User: The target is a PadR family transcriptional regulator from Chishiuella sp.

Target sequence: MIDSQLYKGSLQPILLKLLQDNGKMYGYEMTQKIKLISNNQLEIKEGALYPALHKLEAQGIIEVEAEKIDGRIRKYYKLTEFGEKESVNRLQSIVNTLEQLQQLLQPQNI

Starting nanobody, numbered sequentially: QVQLQESGGGLVQAGGSLRLSCAASGYTAGLYYRGWYRQAPGKEREFVAAIGVSGITNYADSVKGRFTISRDNAKNTVYLQMNSLKPEDTAVYYCAAWWFLSREPDYWGQGTQVTVSS

Co-folded model of the target and the binder:
């Protein structure tokens, strides 16, 4: 099991990346995609997922669309136009940090 | 999705210089590692140079000191300045983009010919 404390700081970037790659998604779909991509090692619980989505919505980064599917209402999340720009800015900061950590943590000492 | 377009190839005499450009489209292009590969006739495509989101650069040993990669994020464009060109540098040059954790490039340009005459 991956350390949940280290993982918690990564949920927002993960959600932004998913929406960039897949367009609109509903909540269960996001959890299943993360599970698949992580080879079943990351299971996002609803108690972590929906607060993160609500925070992004409050920031204007994502918006909700309701669609009728087989007589049921399903909420989809998608990046707003502002969210497309902001997601790149936030992910660039993360990617920059990960590139620097990769350099610092690689095993060669010469 | 990201699309890549090279420009700047051509014919140059040995000892000369060329500057290749690679423009990227797609709003996520700034998240990718960018780089150059080349392929001479009858040979495998080989790595030339790369630049990360952080600006960290890597070069093949055969081009170190002669080639310089740079990145202009405002234009979504990467450049390869090639100095002190040798006939051995003759190849089709491909720009590439990849997520920094990918084992191989995710996106390729169509290639531009560089020919160095002796």
């Amino acid at each position: 099991m991956i350390d949940s404390q280290l993982y918690k700081g990564s949920l927002q970037p993960i959600l932004l990346k998913l929406l960039q790659d897949n367009g609109k998604m509903y909540g269960y779909e996001m959890t299943q995609k993360i599970k698949l991509i992580s080879n079943n090692q990351l299971e996002i619980k609803e108690g972590a997922l929906y607060p993160a989505l609500h925070k992004l919505e409050a920031q204007g980064i994502i918006e909700v669309e309701a669609e009728k599917i087989d007589g049921r209402i399903r909420k989809y999340y998608k990046l707003t136009e502002f969210g497309e720009k902001e997601s790149v800015n936030r992910l660039q900061s993360i990617v920059n940090t990960l590139e620097q950590l990769q350099q610092l943590l690689q095993p060669q000492n010469i | 999705q990201v699309q890549l377009q090279e420009s700047g190839g051509g014919l140059v005499q040995a000892g000369g210089s060329l500057r290749l450009s690679c423009a990227a489209s797609g709003y996520t292009a700034g998240l990718y590692y960018r780089g150059w590969y080349r392929q001479a006739p009858g040979k495998e495509r080989e790595f030339v140079a790369a630049i990360g989101v952080s600006g960290i650069t890597n070069y093949a040993d055969s081009v170190k000191g002669r080639f310089t990669i740079s990145r202009d994020n405002a234009k979504n464009t990467v450049y390869l300045q090639m100095n002190s060109l040798k006939p051995e540098d003759t190849a089709v040059y491909y720009c590439a983009a990849w997520w920094f954790l990918s084992r191989e490039p995710d996106y390729w340009g169509q290639g531009t010919q560089v020919t160095v005459s002796s």

All structures and binding effects here are computed predictions, not laboratory measurements.

The first round changes binder threonine 28 to serine and leucine 31 to isoleucine. Thr28 touches target Gln20; Leu31 rests against target Val88, Leu91 and Gln92. Worth it?

Reply: Probably not; binding is predicted to fall sharply. No reliable pose emerges to explain why, although both substitutions are conservative.

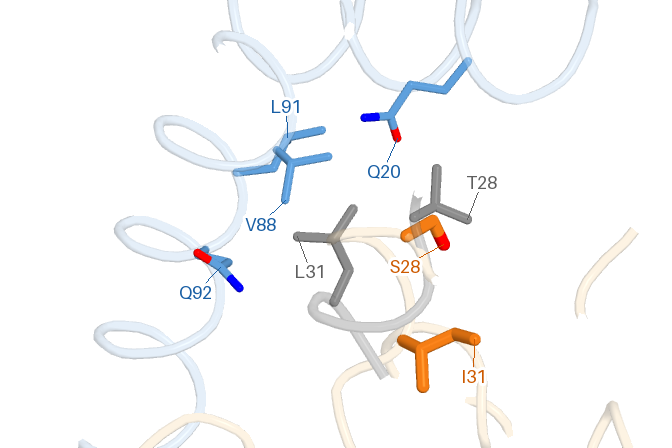
Leucine 31 to isoleucine and threonine 28 to serine, overlaid on the earlier pose near target Gln20, Val88 and Leu91 (old side chains gray, new orange, target blue). Throughout, dashed lines are the polar contacts of just the one model drawn; a bond that most other predictions lack is treated as absent in the text.

User: Binder Val53 touches target Gln92 and Val95, its backbone hydrogen-bonding to Glu99. Does changing valine 53 to asparagine and threonine 28 to methionine lose affinity?

Reply: Yes, much predicted affinity is lost. The placement is uncertain, but polar asparagine may suit target Val95 poorly.

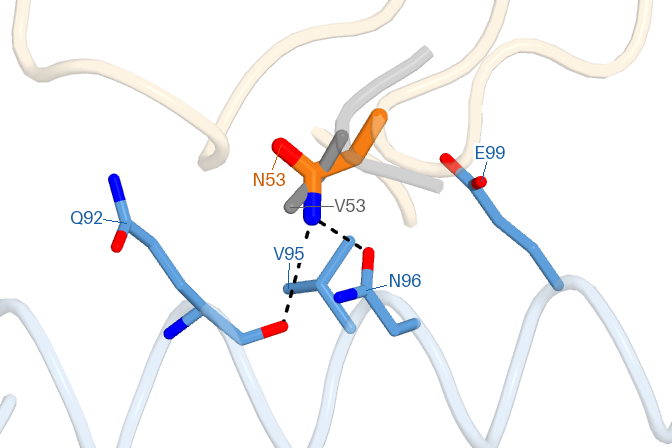
Valine 53 to asparagine, near target Gln92, Val95 and Glu99.

User: Binder Phe100 meets target Val95, Leu98 and Glu99. Any penalty from phenylalanine 100 to tyrosine with leucine 31 to asparagine?

Reply: Yes, a predicted penalty, with no dependable pose. Both add polarity beside hydrophobic target residues, a possible cause.

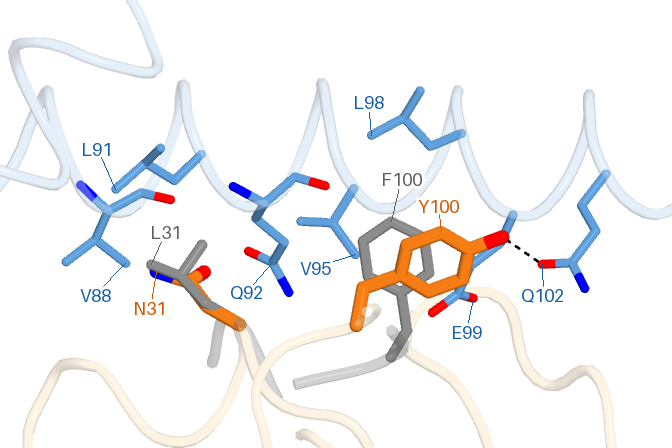
Leucine 31 to asparagine and phenylalanine 100 to tyrosine, near target Val88, Leu91 and Leu98.

User: Binder Ser54 touches target Asn96 and hydrogen-bonds to Glu99 through side chain and backbone. Following serine 54 to isoleucine and threonine 28 to asparagine, how does binding compare?

Reply: It is predicted to improve, making this the working design. Asn28 hydrogen-bonds to target Gln20, while Ile54 keeps the backbone bond and reaches target Gln100. Binder Tyr33 gains a bond to target Glu99, and binder Gly30 loses one to target Gln92. Either substitution could be responsible.

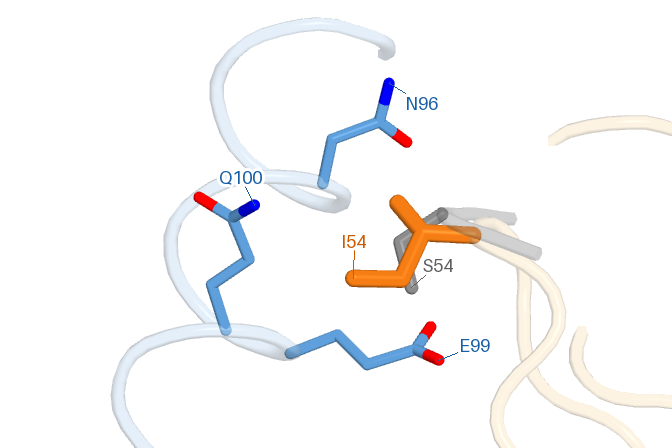
Serine 54 to isoleucine, near target Asn96, Glu99 and Gln100.

User: Binder Ile56 touches target Gln103 and, like Tyr33, target Glu99. Do tyrosine 33 to phenylalanine and isoleucine 56 to phenylalanine make the binder stickier?

Reply: Yes, stickier in the prediction, and both carry forward. Phe33 touches target Glu99 without the hydrogen bond, while Phe56 adds a backbone bond there and contact with target Gln100. Its ring may cover the helix better.

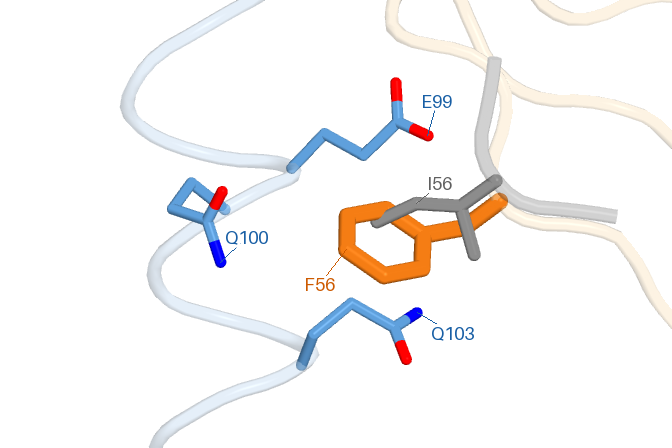
Isoleucine 56 to phenylalanine, near target Glu99, Gln100 and Gln103.

User: Consider asparagine 28 to threonine and phenylalanine 56 to isoleucine, at the positions bonding to target Gln20 and Glu99. Worthwhile?

Reply: Probably not; predicted binding falls. Both hydrogen bonds disappear, along with position 56's contact with target Gln100, suggesting that at least one of these matters.

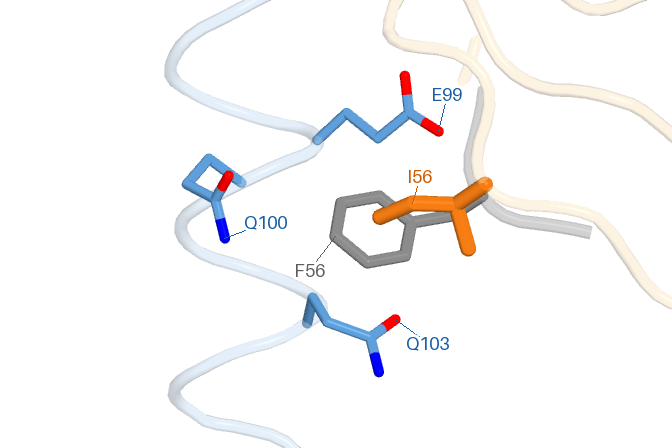
Phenylalanine 56 to isoleucine, near target Glu99, Gln100 and Gln103.

User: Binder Phe33 and Ile54 both touch target Glu99. Do phenylalanine 33 to tryptophan and isoleucine 54 to tryptophan cost affinity?

Reply: Yes, a large loss is predicted. Trp33 hydrogen-bonds to target Glu99, but binder positions 53 and 54 leave target Asn96, and Phe56 loses packing. The bulky rings may displace the loop.

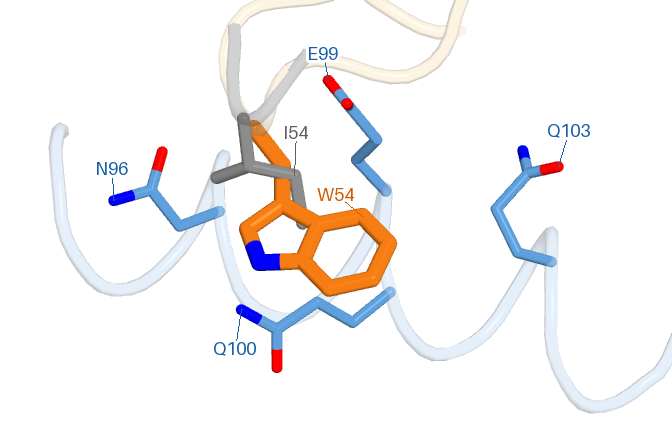
Isoleucine 54 to tryptophan, near target Asn96, Glu99 and Gln100.

User: Any penalty from leucine 31 to valine and valine 53 to histidine, which currently touch target Leu91 and Val95 respectively?

Reply: Yes, a heavy predicted penalty, without a trustworthy pose. Valine may be too short, or histidine too large and polar.

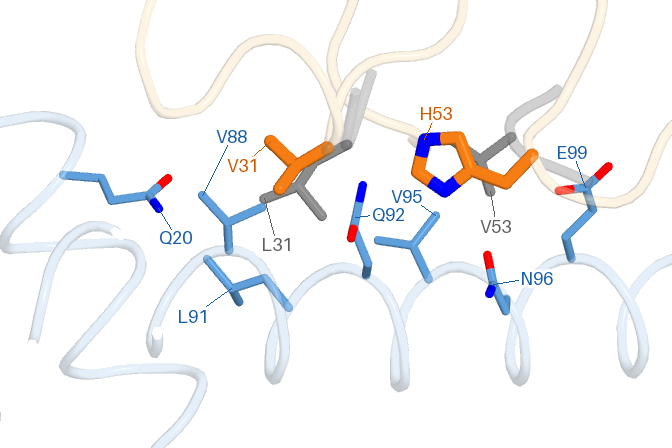
Valine 53 to histidine and leucine 31 to valine, near target Leu91, Val95 and Asn96.

User: Binder Gly30 only grazes target Gln92. How does glycine 30 to lysine compare with the working design?

Reply: It is predicted to bind comparably, so glycine stays. Lys30 reaches target Val88, apparently adding little.

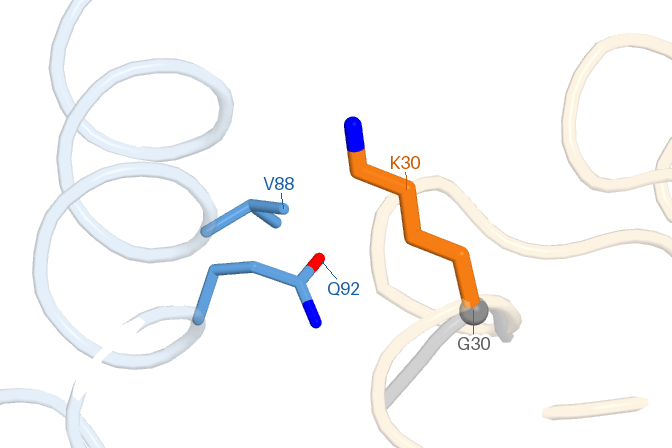
Glycine 30 to lysine, near target Val88 and Gln92.

User: Binder Gly52 skims target Glu99, where Phe56 also sits. Is the binder stickier with glycine 52 to serine and phenylalanine 56 to leucine?

Reply: No, it is modelled as far less sticky, with no settled pose. Serine may crowd the loop, or the ring may be missed.

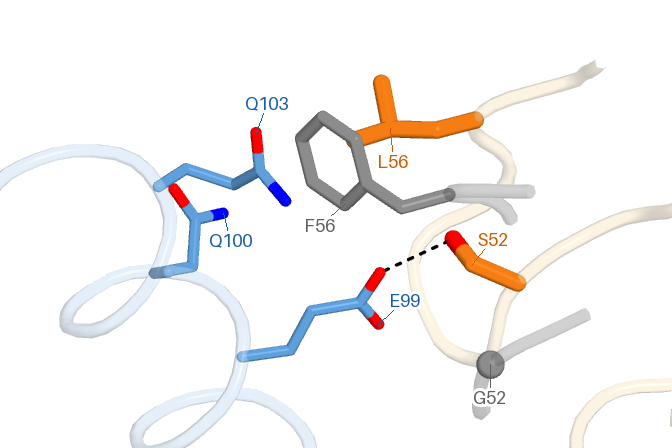
Phenylalanine 56 to leucine and glycine 52 to serine, near target Glu99, Gln100 and Gln103.

User: Binder Phe100 now touches only target Leu98. Is phenylalanine 100 to valine worth it?

Reply: Probably, yes. A binding gain is predicted, and Val100 joins the working design. It touches target Val95 and Leu98, and its backbone bonds to Gln102. Binder Gly55 gains a backbone bond to target Glu99, and binder Leu101 reaches target Leu98. The smaller side chain probably lets the loops settle closer.

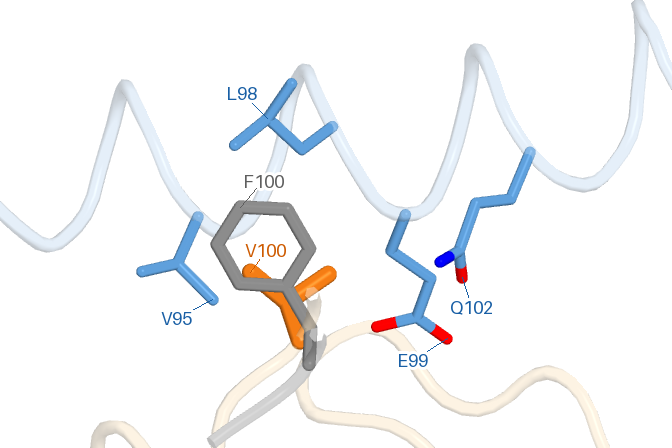
Phenylalanine 100 to valine, near target Val95, Leu98 and Gln102.

User: Binder Tyr27 lies against target Gln20, Glu84 and Val88; binder Tyr32 brushes target Lys17 and Asp21. Do tyrosine 27 to phenylalanine and tyrosine 32 to arginine lose affinity?

Reply: Yes, predicted affinity drops steeply. With no credible pose, the contacts cannot explain why.

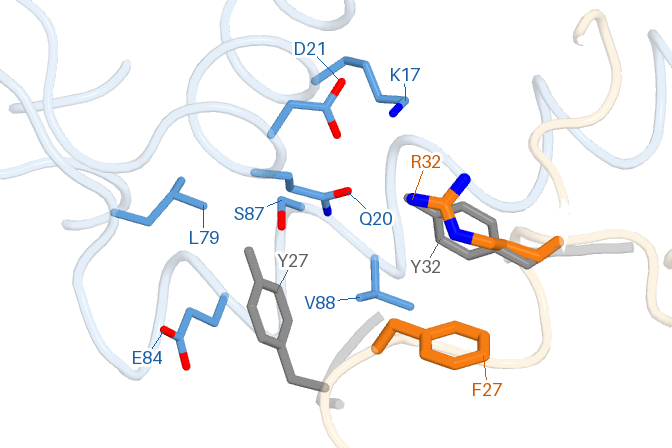
Tyrosine 27 to phenylalanine and tyrosine 32 to arginine, overlaid on the earlier pose near target Lys17, Gln20 and Glu84.

User: Any penalty from leucine 31 to histidine, where leucine meets target Val88, Leu91 and Gln92?

Reply: Yes, a penalty is expected. His31 hydrogen-bonds to target Gln92 and the Val88 backbone, but binder Val53 and Val100 lose packing. The bonds may not repay burying a polar ring.

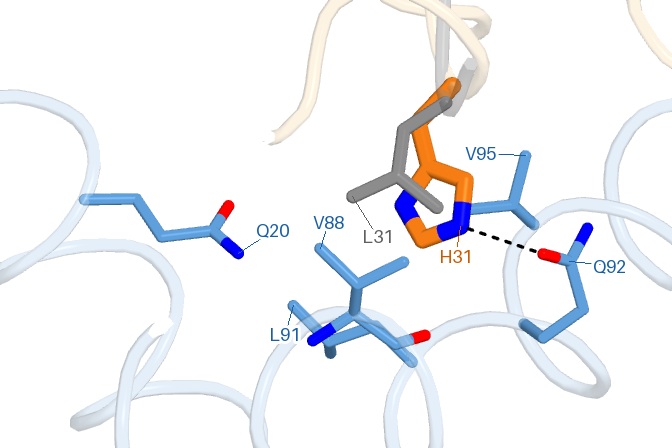
Leucine 31 to histidine, near target Val88, Leu91 and Gln92.

User: Binder Val100 sits on target Val95 and Leu98. How does binding compare after valine 100 to aspartate?

Reply: It is predicted to be far worse, with no reliable placement. A charge probably fits this hydrophobic patch poorly.

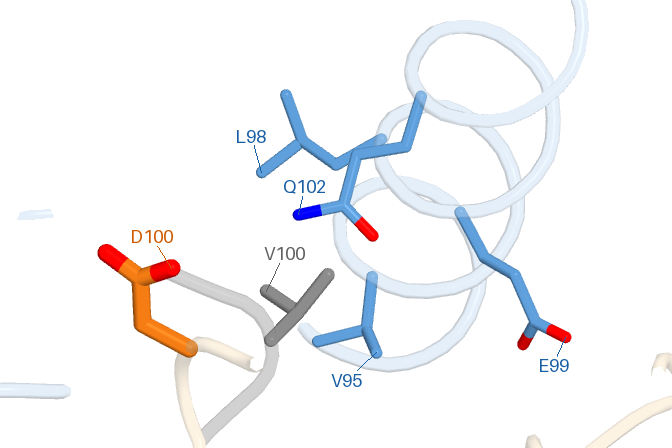
Valine 100 to aspartate, overlaid on the earlier pose near target Val95, Leu98 and Glu99.

User: Do tyrosine 27 to aspartate and tyrosine 32 to tryptophan, beside target Glu84 and Lys17 respectively, make the binder stickier?

Reply: No, far less sticky by prediction. Neither new residue holds a steady contact, and binder Asn28 and Leu31 lose packing. Target Glu84 may repel the aspartate.

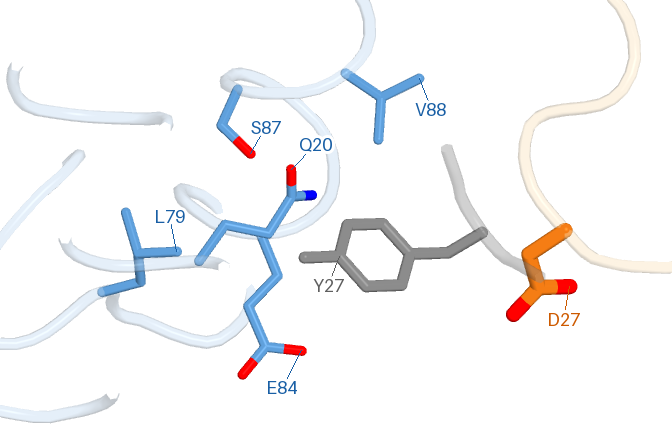
Tyrosine 27 to aspartate, near target Gln20, Glu84 and Val88.

User: Is tyrosine 27 to arginine worthwhile, against the same target Gln20, Glu84 and Val88?

Reply: Probably not; predicted binding falls sharply. Arg27 forms a salt bridge with target Glu84 but loses Val88. Charge pairing apparently cannot replace the ring's packing.

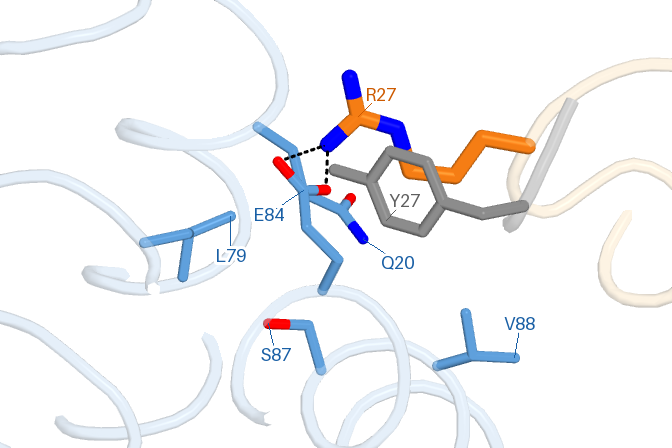
Tyrosine 27 to arginine, near target Gln20, Glu84 and Val88.

User: Binder Trp99 touches target Lys17 and Val95; Phe56 covers target Glu99, Gln100 and Gln103. Do tryptophan 99 to tyrosine and phenylalanine 56 to leucine cost affinity?

Reply: Yes, the computed loss is large. Tyr99 keeps both contacts, but Leu56 loses target Gln100 and the bond to Glu99. Binder Gly55 and Val100 also lose backbone bonds, suggesting both loops loosen.

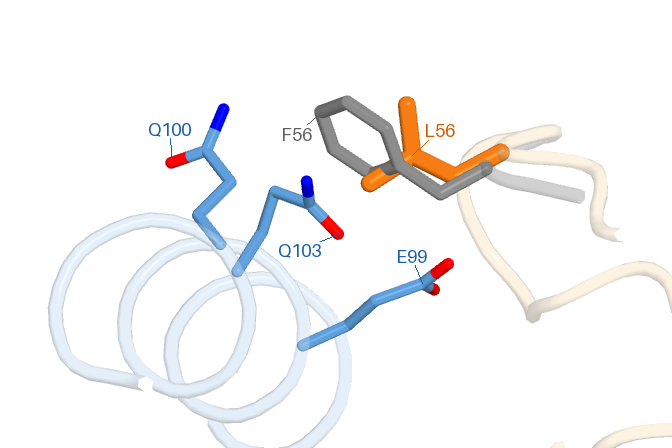
Phenylalanine 56 to leucine, near target Glu99, Gln100 and Gln103.

User: Binder Tyr27 and Leu31 share target Val88. Any penalty from tyrosine 27 to lysine with leucine 31 to asparagine?

Reply: Yes, a severe predicted penalty. Lys27 pairs with target Glu84 and Asn31 bonds to the target's Val88 backbone, but packing against Val88 and Leu91 disappears, probably outweighing both.

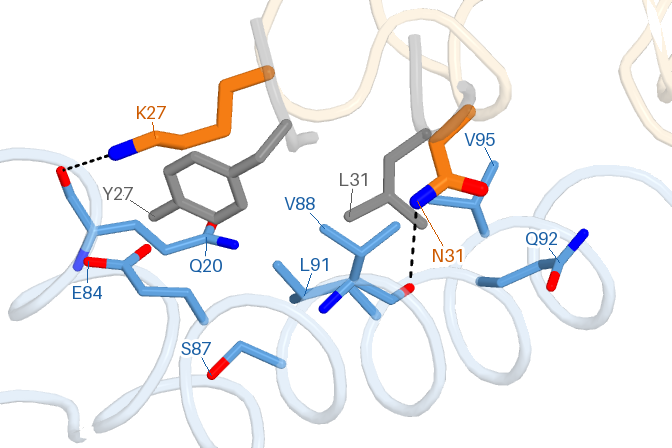
Leucine 31 to asparagine and tyrosine 27 to lysine, near target Glu84, Val88 and Leu91.

User: Which design is best overall?

Reply: The working design carrying Asn28, Phe33, Ile54, Phe56 and Val100: QVQLQESGGGLVQAGGSLRLSCAASGYNAGLYFRGWYRQAPGKEREFVAAIGVIGFTNYADSVKGRFTISRDNAKNTVYLQMNSLKPEDTAVYYCAAWWVLSREPDYWGQGTQVTVSS

It is predicted to bind far better than the start, with moderate confidence in the interface.

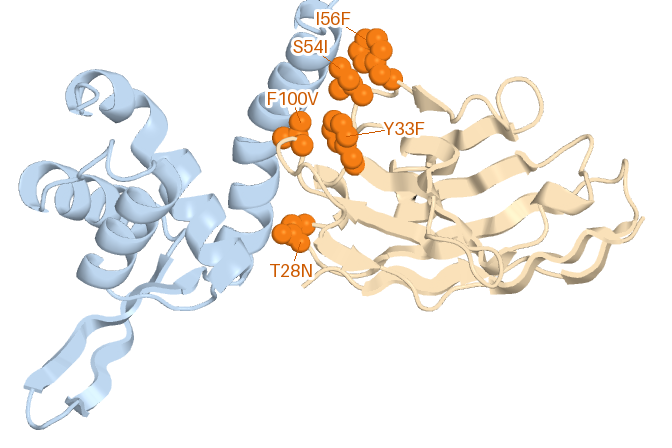
The final complex, target pale blue and binder pale orange, with substituted side chains as orange spheres.

User: What does this target want from a binder?

Reply: The predictions favor snug hydrophobic packing along its helical surface. In CDR1, that means Tyr27 and Leu31 around target Val88, with Asn28 bonding to target Gln20. In CDR2, Val53, Ile54 and aromatic Phe56 supply packing while the backbone of residues 53 to 56 hydrogen-bonds to target Glu99. In CDR3, Trp99, a small nonpolar Val100 and Leu101 cover target Val95 and Leu98. Only valine's benefit at 100 is isolated; the other gains come in pairs.

The predictions argue against charges at binder positions 27 and 100, polar residues at 31, paired tryptophans at 33 and 54, and trading close packing for a salt bridge.